User: How can a small protein grip a surface that combines an exposed strand edge, greasy side chains and scattered positive charges? The target is profilin, an actin-binding protein, here from Archosauria.

Target sequence: QPVEIDMIVGKDREGFFTNGLTLGAKKCSVIRDSLYVDGDCTMDIRTKSQGGEPTYNVAVGRAGRVLVFVMGKEGVHGGGLNKKAYSMAKYLRDSGF

Starting minibinder: QTFEPFDLRRAAAEGPRFLALDPDGYRWQVEAVERDAAGRLVVTFRNVDPDDPEASMIRIIPL

Backbone model:
């Protein structure tokens, strides 16, 4: 689990597109990375289906020294989740994080 | 028991007793406050608002 966080916040912003990453040991694909882009600070992730199970989207927001993960309901597209992660990260940043 | 504006410090201190509103006004409850193997605080919120069509869970990790 710590290695999962290190991968997300690490300097290598390209390896996870090729190799994927895990969240809670669940294999995931990285859809979009703007975590260190000023004005965005978000990252979009989707779980991989193993054995026909449903996939779900996870949006990540960064606010200085805090990460926010927004996990979607089954079948929910990532766009609204990204907006929520962005808003939460902004709120935390404005609150002094 | 009332829903308060989102507050990470209160969530960590009060745990499941803390009921929070996100910036859009949707309702959340702390599900867990944990430490990972690296000592990072991990606060998990469960969506308890039946009107939220999108998110099921939020997890916040101070680095």
């Amino acid at each position: 689990q710590p290695v999962e966080i290190d991968m997300i916040v690490g300097k290598d912003r390209e390896g996870f597109f090729t190799n994927g990453l895990t969240l809670g040991a669940k294999k995931c694909s990285v859809i979009r990375d703007s975590l260190y882009v000023d004005g965005d600070c978000t990252m979009d992730i989707r779980t991989k289906s193993q054995g026909g199970e449903p996939t779900y989207n996870v949006a990540v927001g960064r606010a200085g020294r805090v990460l926010v993960f927004v996990m979607g309901k089954e079948g929910v597209h990532g766009g609204g989740l990204n907006k929520k992660a962005y808003s939460m990260a902004k709120y935390l940043r404005d609150s002094g994080f | 028991q009332t829903f308060e504006p989102f507050d990470l410090r209160r969530a960590a201190a009060e745990g499941p007793r803390f009921l929070a509103l996100d910036p859009d006004g949707y309702r959340w409850q702390v599900e867990a406050v944990e430490r990972d193997a690296a000592g990072r605080l991990v606060v998990t919120f469960r969506n308890v608002d039946p009107d939220d069509p999108e998110a099921s869970m939020i997890r916040i990790i101070p680095l």

Reply: It has to satisfy backbone hydrogen bonds, cover nonpolar surface and accommodate charge all at once. The binder's fourth strand pairs with profilin's strand around Leu67 to Met71, while neighboring residues meet the target helix bearing Lys84, Met88 and Tyr91. All structures and binding effects here are computed, and none is an experimental measurement.

User: What does Ile60→Val do in that fourth strand?

Reply: The swap is predicted to leave stability about unchanged. Isoleucine rests against profilin's Val68 and Leu92, whereas the shorter valine meets Val66, perhaps trading one nonpolar contact for another. The starting design remains the incumbent, the best so far.

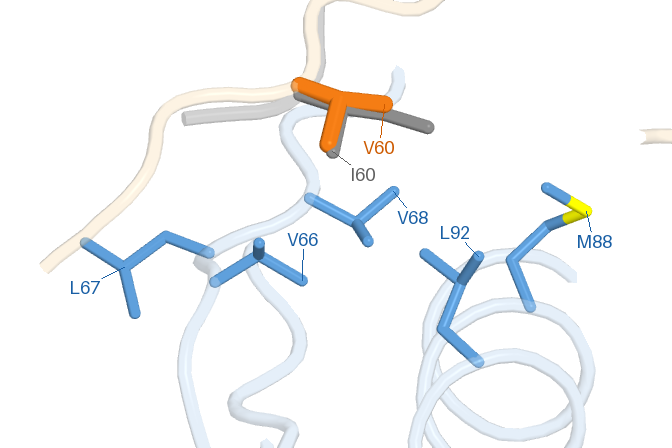
Ile60→Val near profilin's Val66, Val68 and Leu92, with the old side chain gray, the new one orange and target residues blue. Here and below, any dashes link polar atoms that lie close in one sampled model; the description keeps to bonds found in a majority of the models.

User: And Leu19→Pro + Ala55→Arg + Ser56→Pro?

Reply: This candidate is predicted to destabilize the complex greatly and is dropped. Binder position 55 loses profilin's Lys84, and position 56 loses its hydrogen bonds to Met71. Proline has no backbone NH to donate, so it may disrupt strand pairing, while Pro19, away from the interface, could strain the binder's first strand. No single swap can be blamed.

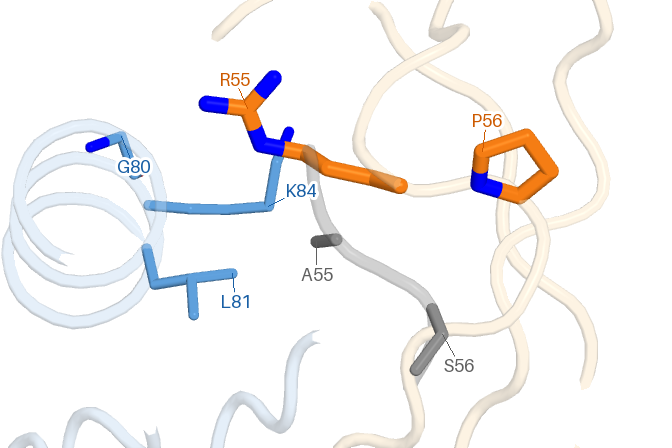
Ser56→Pro and Ala55→Arg near profilin's Gly80, Leu81 and Lys84, with the old binder overlaid on the new pose.

User: What about Glu54→Asp, in the loop before the pairing strand?

Reply: It is computed to be neutral. The shorter acid gives up profilin's Gly80 but keeps the Val76 contact and the backbone hydrogen bond to Lys73.

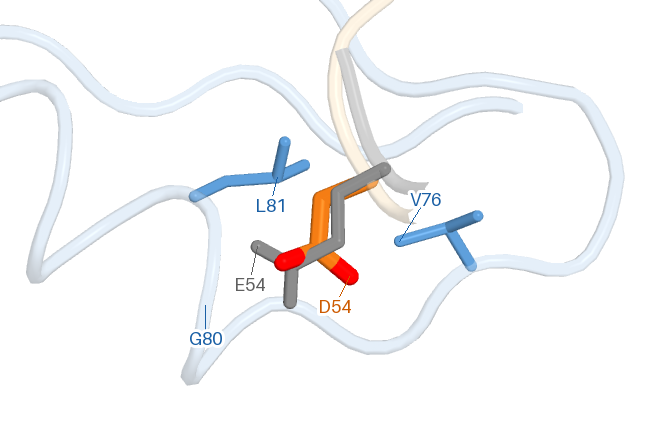
Glu54→Asp beside profilin's Val76, Gly80 and Leu81.

User: How does Asp24→Asn + Asp52→Asn + Leu63→Arg fare?

Reply: Predicted stability hardly moves. The binder's salt bridges to profilin's Lys84 disappear, though Asn52 hydrogen-bonds to it. At the binder's tail, Arg63 adds contact with the target's Val66 and the Gly64 backbone but sits near the like-charged Arg62. Gains and losses may cancel.

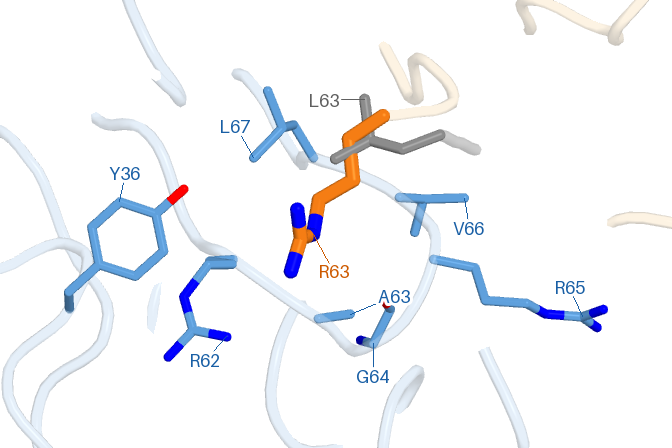
Leu63→Arg among profilin's Arg62, Gly64, Arg65, Val66 and Leu67.

User: What does Glu54→Ile do?

Reply: This too is computed to be neutral. Isoleucine retains the backbone bond to profilin's Lys73 and additionally reaches Leu81, so the binder seems not to need a charge here.

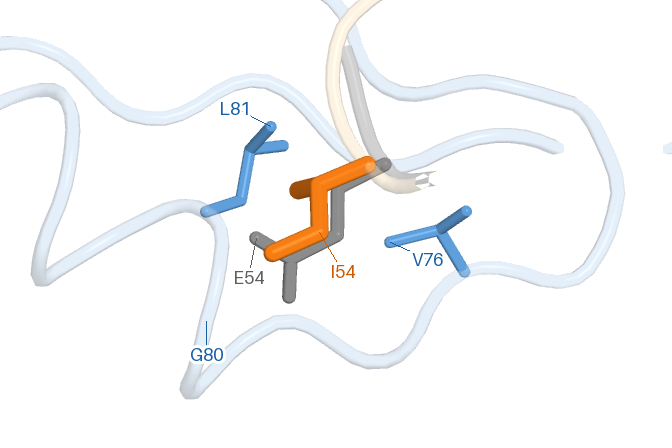
Glu54→Ile beside profilin's Val76, Gly80 and Leu81.

User: And Arg59→Gln, within the pairing strand?

Reply: No real change is predicted. Both residues hydrogen-bond to profilin's Phe69 through the backbone, which needs no particular side chain.

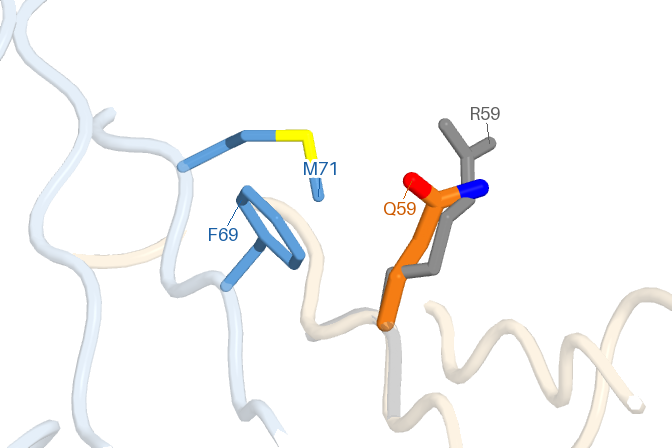
Arg59→Gln opposite profilin's Phe69 and Met71.

User: What about Glu54→Gln?

Reply: The candidate is computed to be level with the incumbent. The amide preserves the acid's shape and its contacts with profilin's Lys73, Val76 and Gly80.

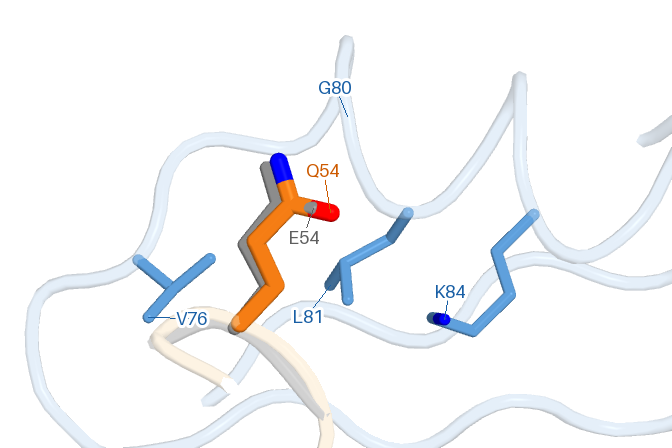
Glu54→Gln near profilin's Val76, Gly80, Leu81 and Lys84.

User: How about Phe6→Leu + Arg59→Leu + Leu63→Phe?

Reply: Together they are predicted to make little difference. Binder Leu6 keeps profilin's Met88 and the backbone bond to Tyr91, but no longer lies against that tyrosine. Leu59 adds contact with the target's Phe69 and Met71, and Phe63 reaches its Val9, possibly compensating. The starting design is still the incumbent.

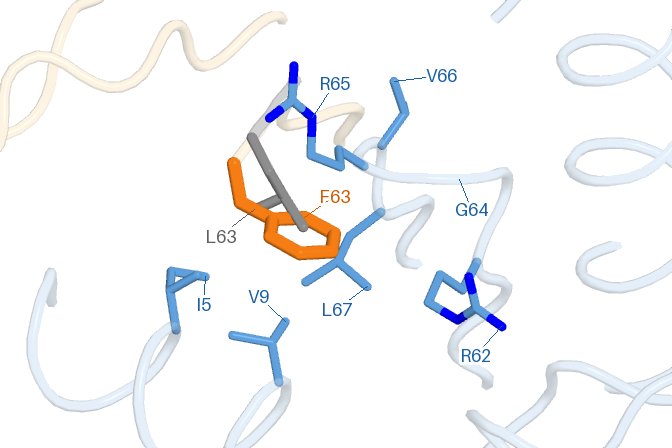
Leu63→Phe among profilin's Val9, Arg62, Arg65, Val66 and Leu67.

User: What does Asp22→Glu do in the first strand?

Reply: It is predicted to stabilize the complex and is carried forward. The longer acid keeps the salt bridge with profilin's Lys84 and also lies along that side chain. The extra methylene may improve the fit, though contacts shift elsewhere too, with binder Ile60 gaining the target's Val66.

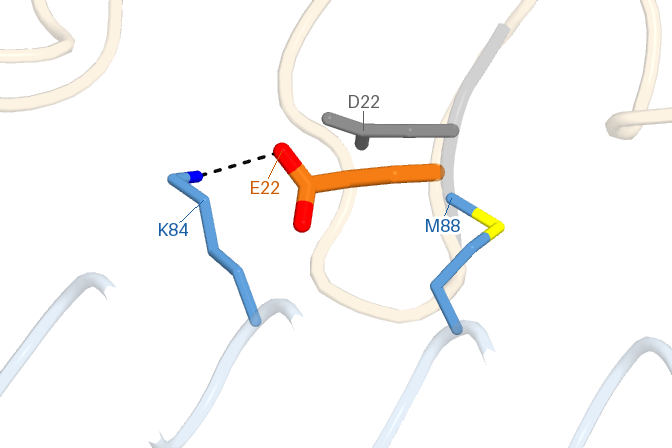
Asp22→Glu beside profilin's Lys84 and Met88.

User: And Glu22→Asp + Tyr26→Asp + Glu54→Gly?

Reply: The combination is computed to be favorable and becomes the incumbent, undoing the previous swap. Tyr26, in the binder's second strand, only grazed profilin's Lys84, but Asp26 forms a salt bridge with it, as do Asp22 and Asp24. Binder Asp52 loses its bridge, and Gly54 largely lets go of the target. The acid cluster plausibly suits the lysine, but its effect cannot be separated from the glycine's.

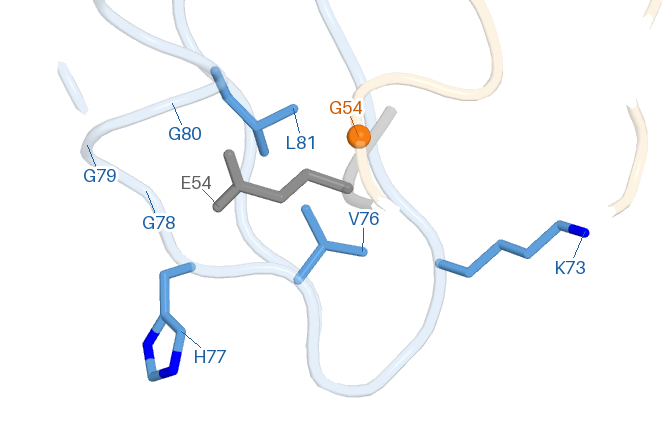
Glu54→Gly near profilin's Lys73, Val76, Gly80 and Leu81.

User: What about Pro62→Leu, at the end of the pairing strand?

Reply: The swap is predicted to stabilize the complex, giving a new incumbent. Proline only brushed profilin's Arg65 and Val66, whereas leucine settles against Arg65 and Phe97. Its longer reach probably covers nonpolar surface that proline left exposed.

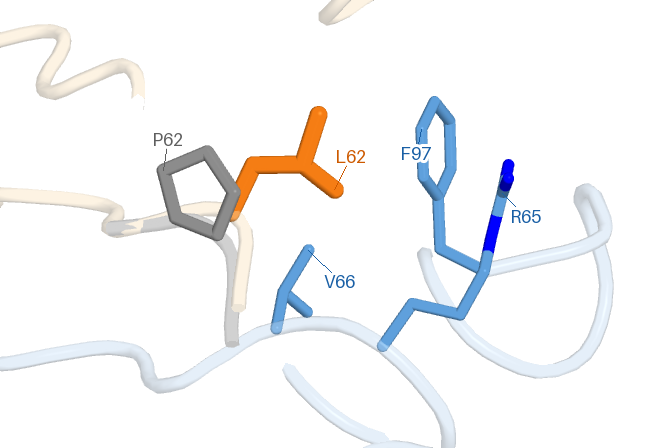
Pro62→Leu beside profilin's Arg65, Val66 and Phe97.

User: How does Phe6→Ala fare, in the binder's opening loop?

Reply: It is computed to be strongly unfavorable and is discarded. Phenylalanine covers profilin's Met88 and Tyr91 and makes a backbone hydrogen bond to the latter, while alanine holds none of these contacts. Since leucine was tolerated in an earlier combination, nonpolar bulk may matter more than aromaticity.

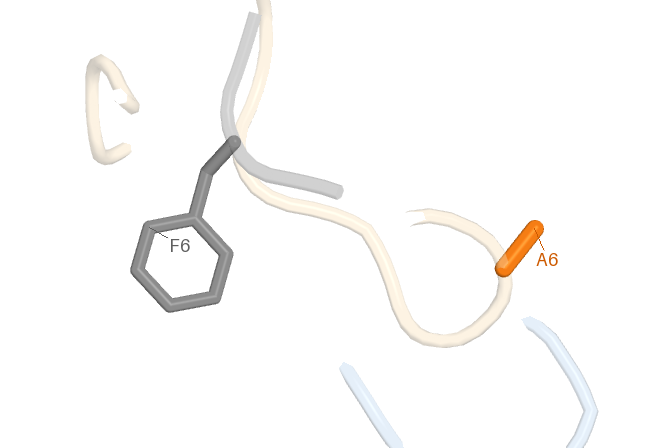
Phe6→Ala with the old binder overlaid on the new pose and no target residue near enough to draw.

User: And Phe6→His + Pro53→Val + Arg59→Ser?

Reply: These are predicted to destabilize the complex sharply, so the incumbent stays. Binder His6 loses profilin's Met88 and Tyr91, while Val53 skims Val76 as proline did and Ser59 keeps the backbone bond to Phe69. The polar histidine is the likeliest cause, given the alanine result, but it is not isolated.

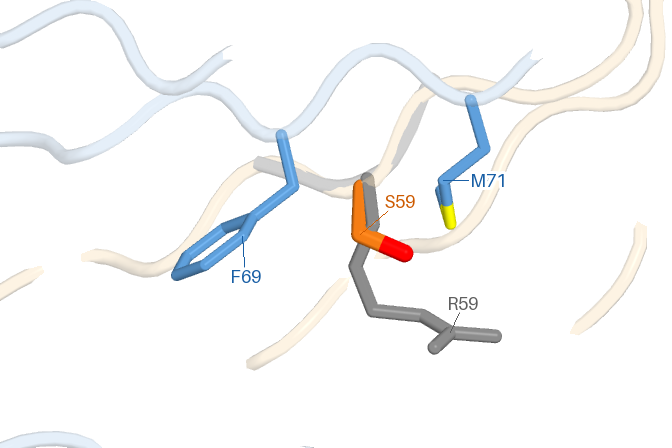
Arg59→Ser opposite profilin's Phe69 and Met71.

User: What does Leu63→Asp do?

Reply: It is computed to be unfavorable and is not kept. Aspartate retains backbone bonding with profilin's Arg65 but loses Val66 and Leu67. Arginine and phenylalanine, each tolerated alongside other swaps, reached both residues, suggesting that this position needs enough hydrocarbon to cover them.

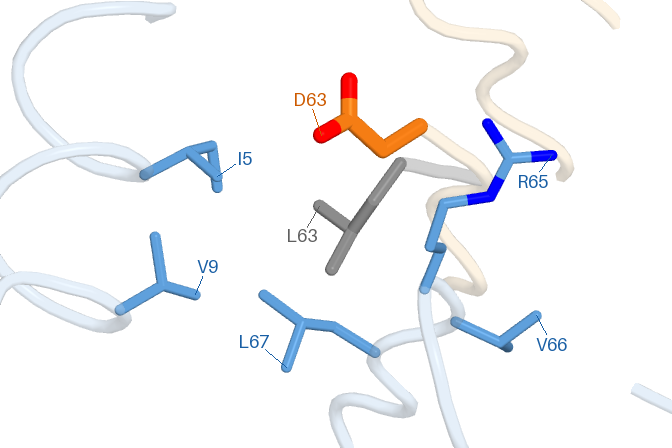
Leu63→Asp near profilin's Arg65, Val66 and Leu67.

User: What about Ala38→Tyr?

Reply: Predicted stability is essentially the same. Either residue in this binder loop touches profilin's Pro2, and the ring finds no additional partner.

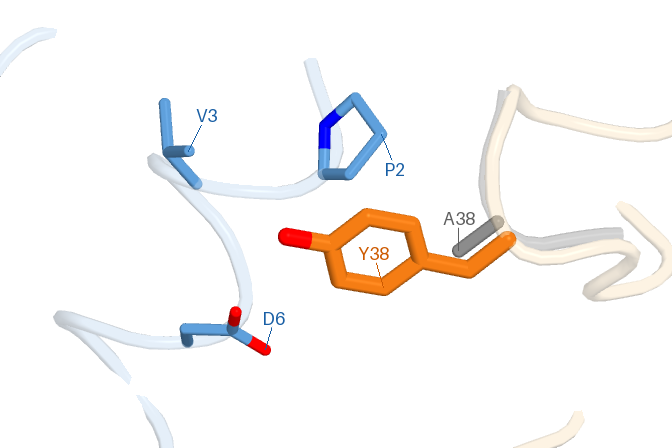
Ala38→Tyr near profilin's Pro2, Val3 and Asp6.

User: And Asp24→Ser, in the loop between the first two strands?

Reply: It is computed to be neutral. A salt bridge to profilin's Lys84 and a hydrogen bond to Ser87 give way to a hydrogen bond with the lysine. Binder Asp22 and Asp26 may supply enough charge already.

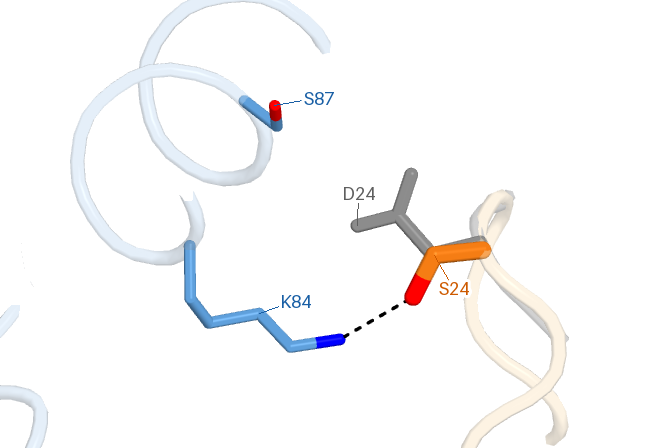
Asp24→Ser beside profilin's Lys84 and Ser87.

User: How does Leu8→Val fare in the binder's helix?

Reply: It is predicted to destabilize the complex and is set aside. Leucine leans on profilin's Phe97, which valine scarcely reaches, and binder Ile60 also loses the target's Val66 and Leu92. The shorter side chain may loosen this whole nonpolar cluster, and valine generally suits helices less well.

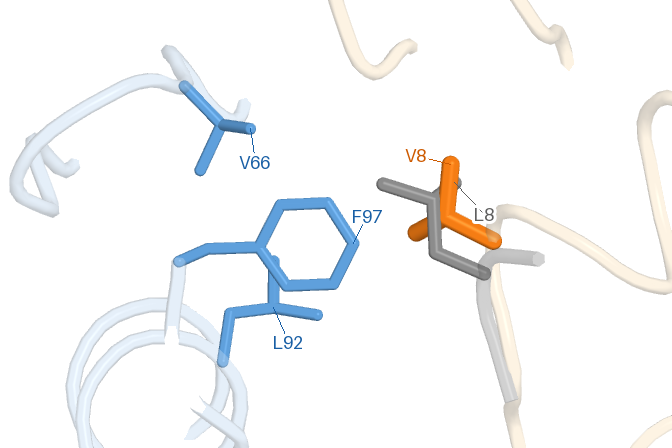
Leu8→Val near profilin's Val66, Leu92 and Phe97.

User: Which design is best overall?

Reply: The one carrying Tyr26→Asp + Glu54→Gly + Pro62→Leu, with Asp22 restored. It is predicted to form a far more stable complex than the starting design, and its interface is modelled with confidence.

Final sequence: QTFEPFDLRRAAAEGPRFLALDPDGDRWQVEAVERDAAGRLVVTFRNVDPDDPGASMIRIILL

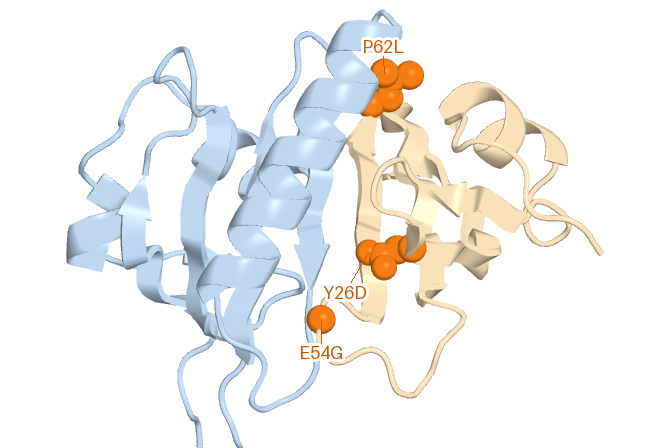
The whole final complex, with profilin pale blue, the binder pale orange and side chains that differ from the start as orange spheres.

User: So what does this target want from a binder?

Reply: The predictions favor a binder whose residues 56 to 63 run along profilin's strand edge, held by backbone hydrogen bonds and flanked by nonpolar contacts. They favor a bulky hydrophobe at binder position 6 for the target's Met88 and Tyr91, leucines at 8 and 62 for its Phe97, and a sizable side chain at 63 for its Val66 and Leu67. Acids at binder positions 22 and 26 suit profilin's Lys84, while positions 24, 38, 54 and 59 appear more forgiving.

They disfavor shortening binder Leu8, cutting Phe6 down to alanine or placing aspartate at 63. Histidine at 6, and the prolines at 19 and 56 with arginine at 55, also call for caution, though that evidence comes only from combined swaps.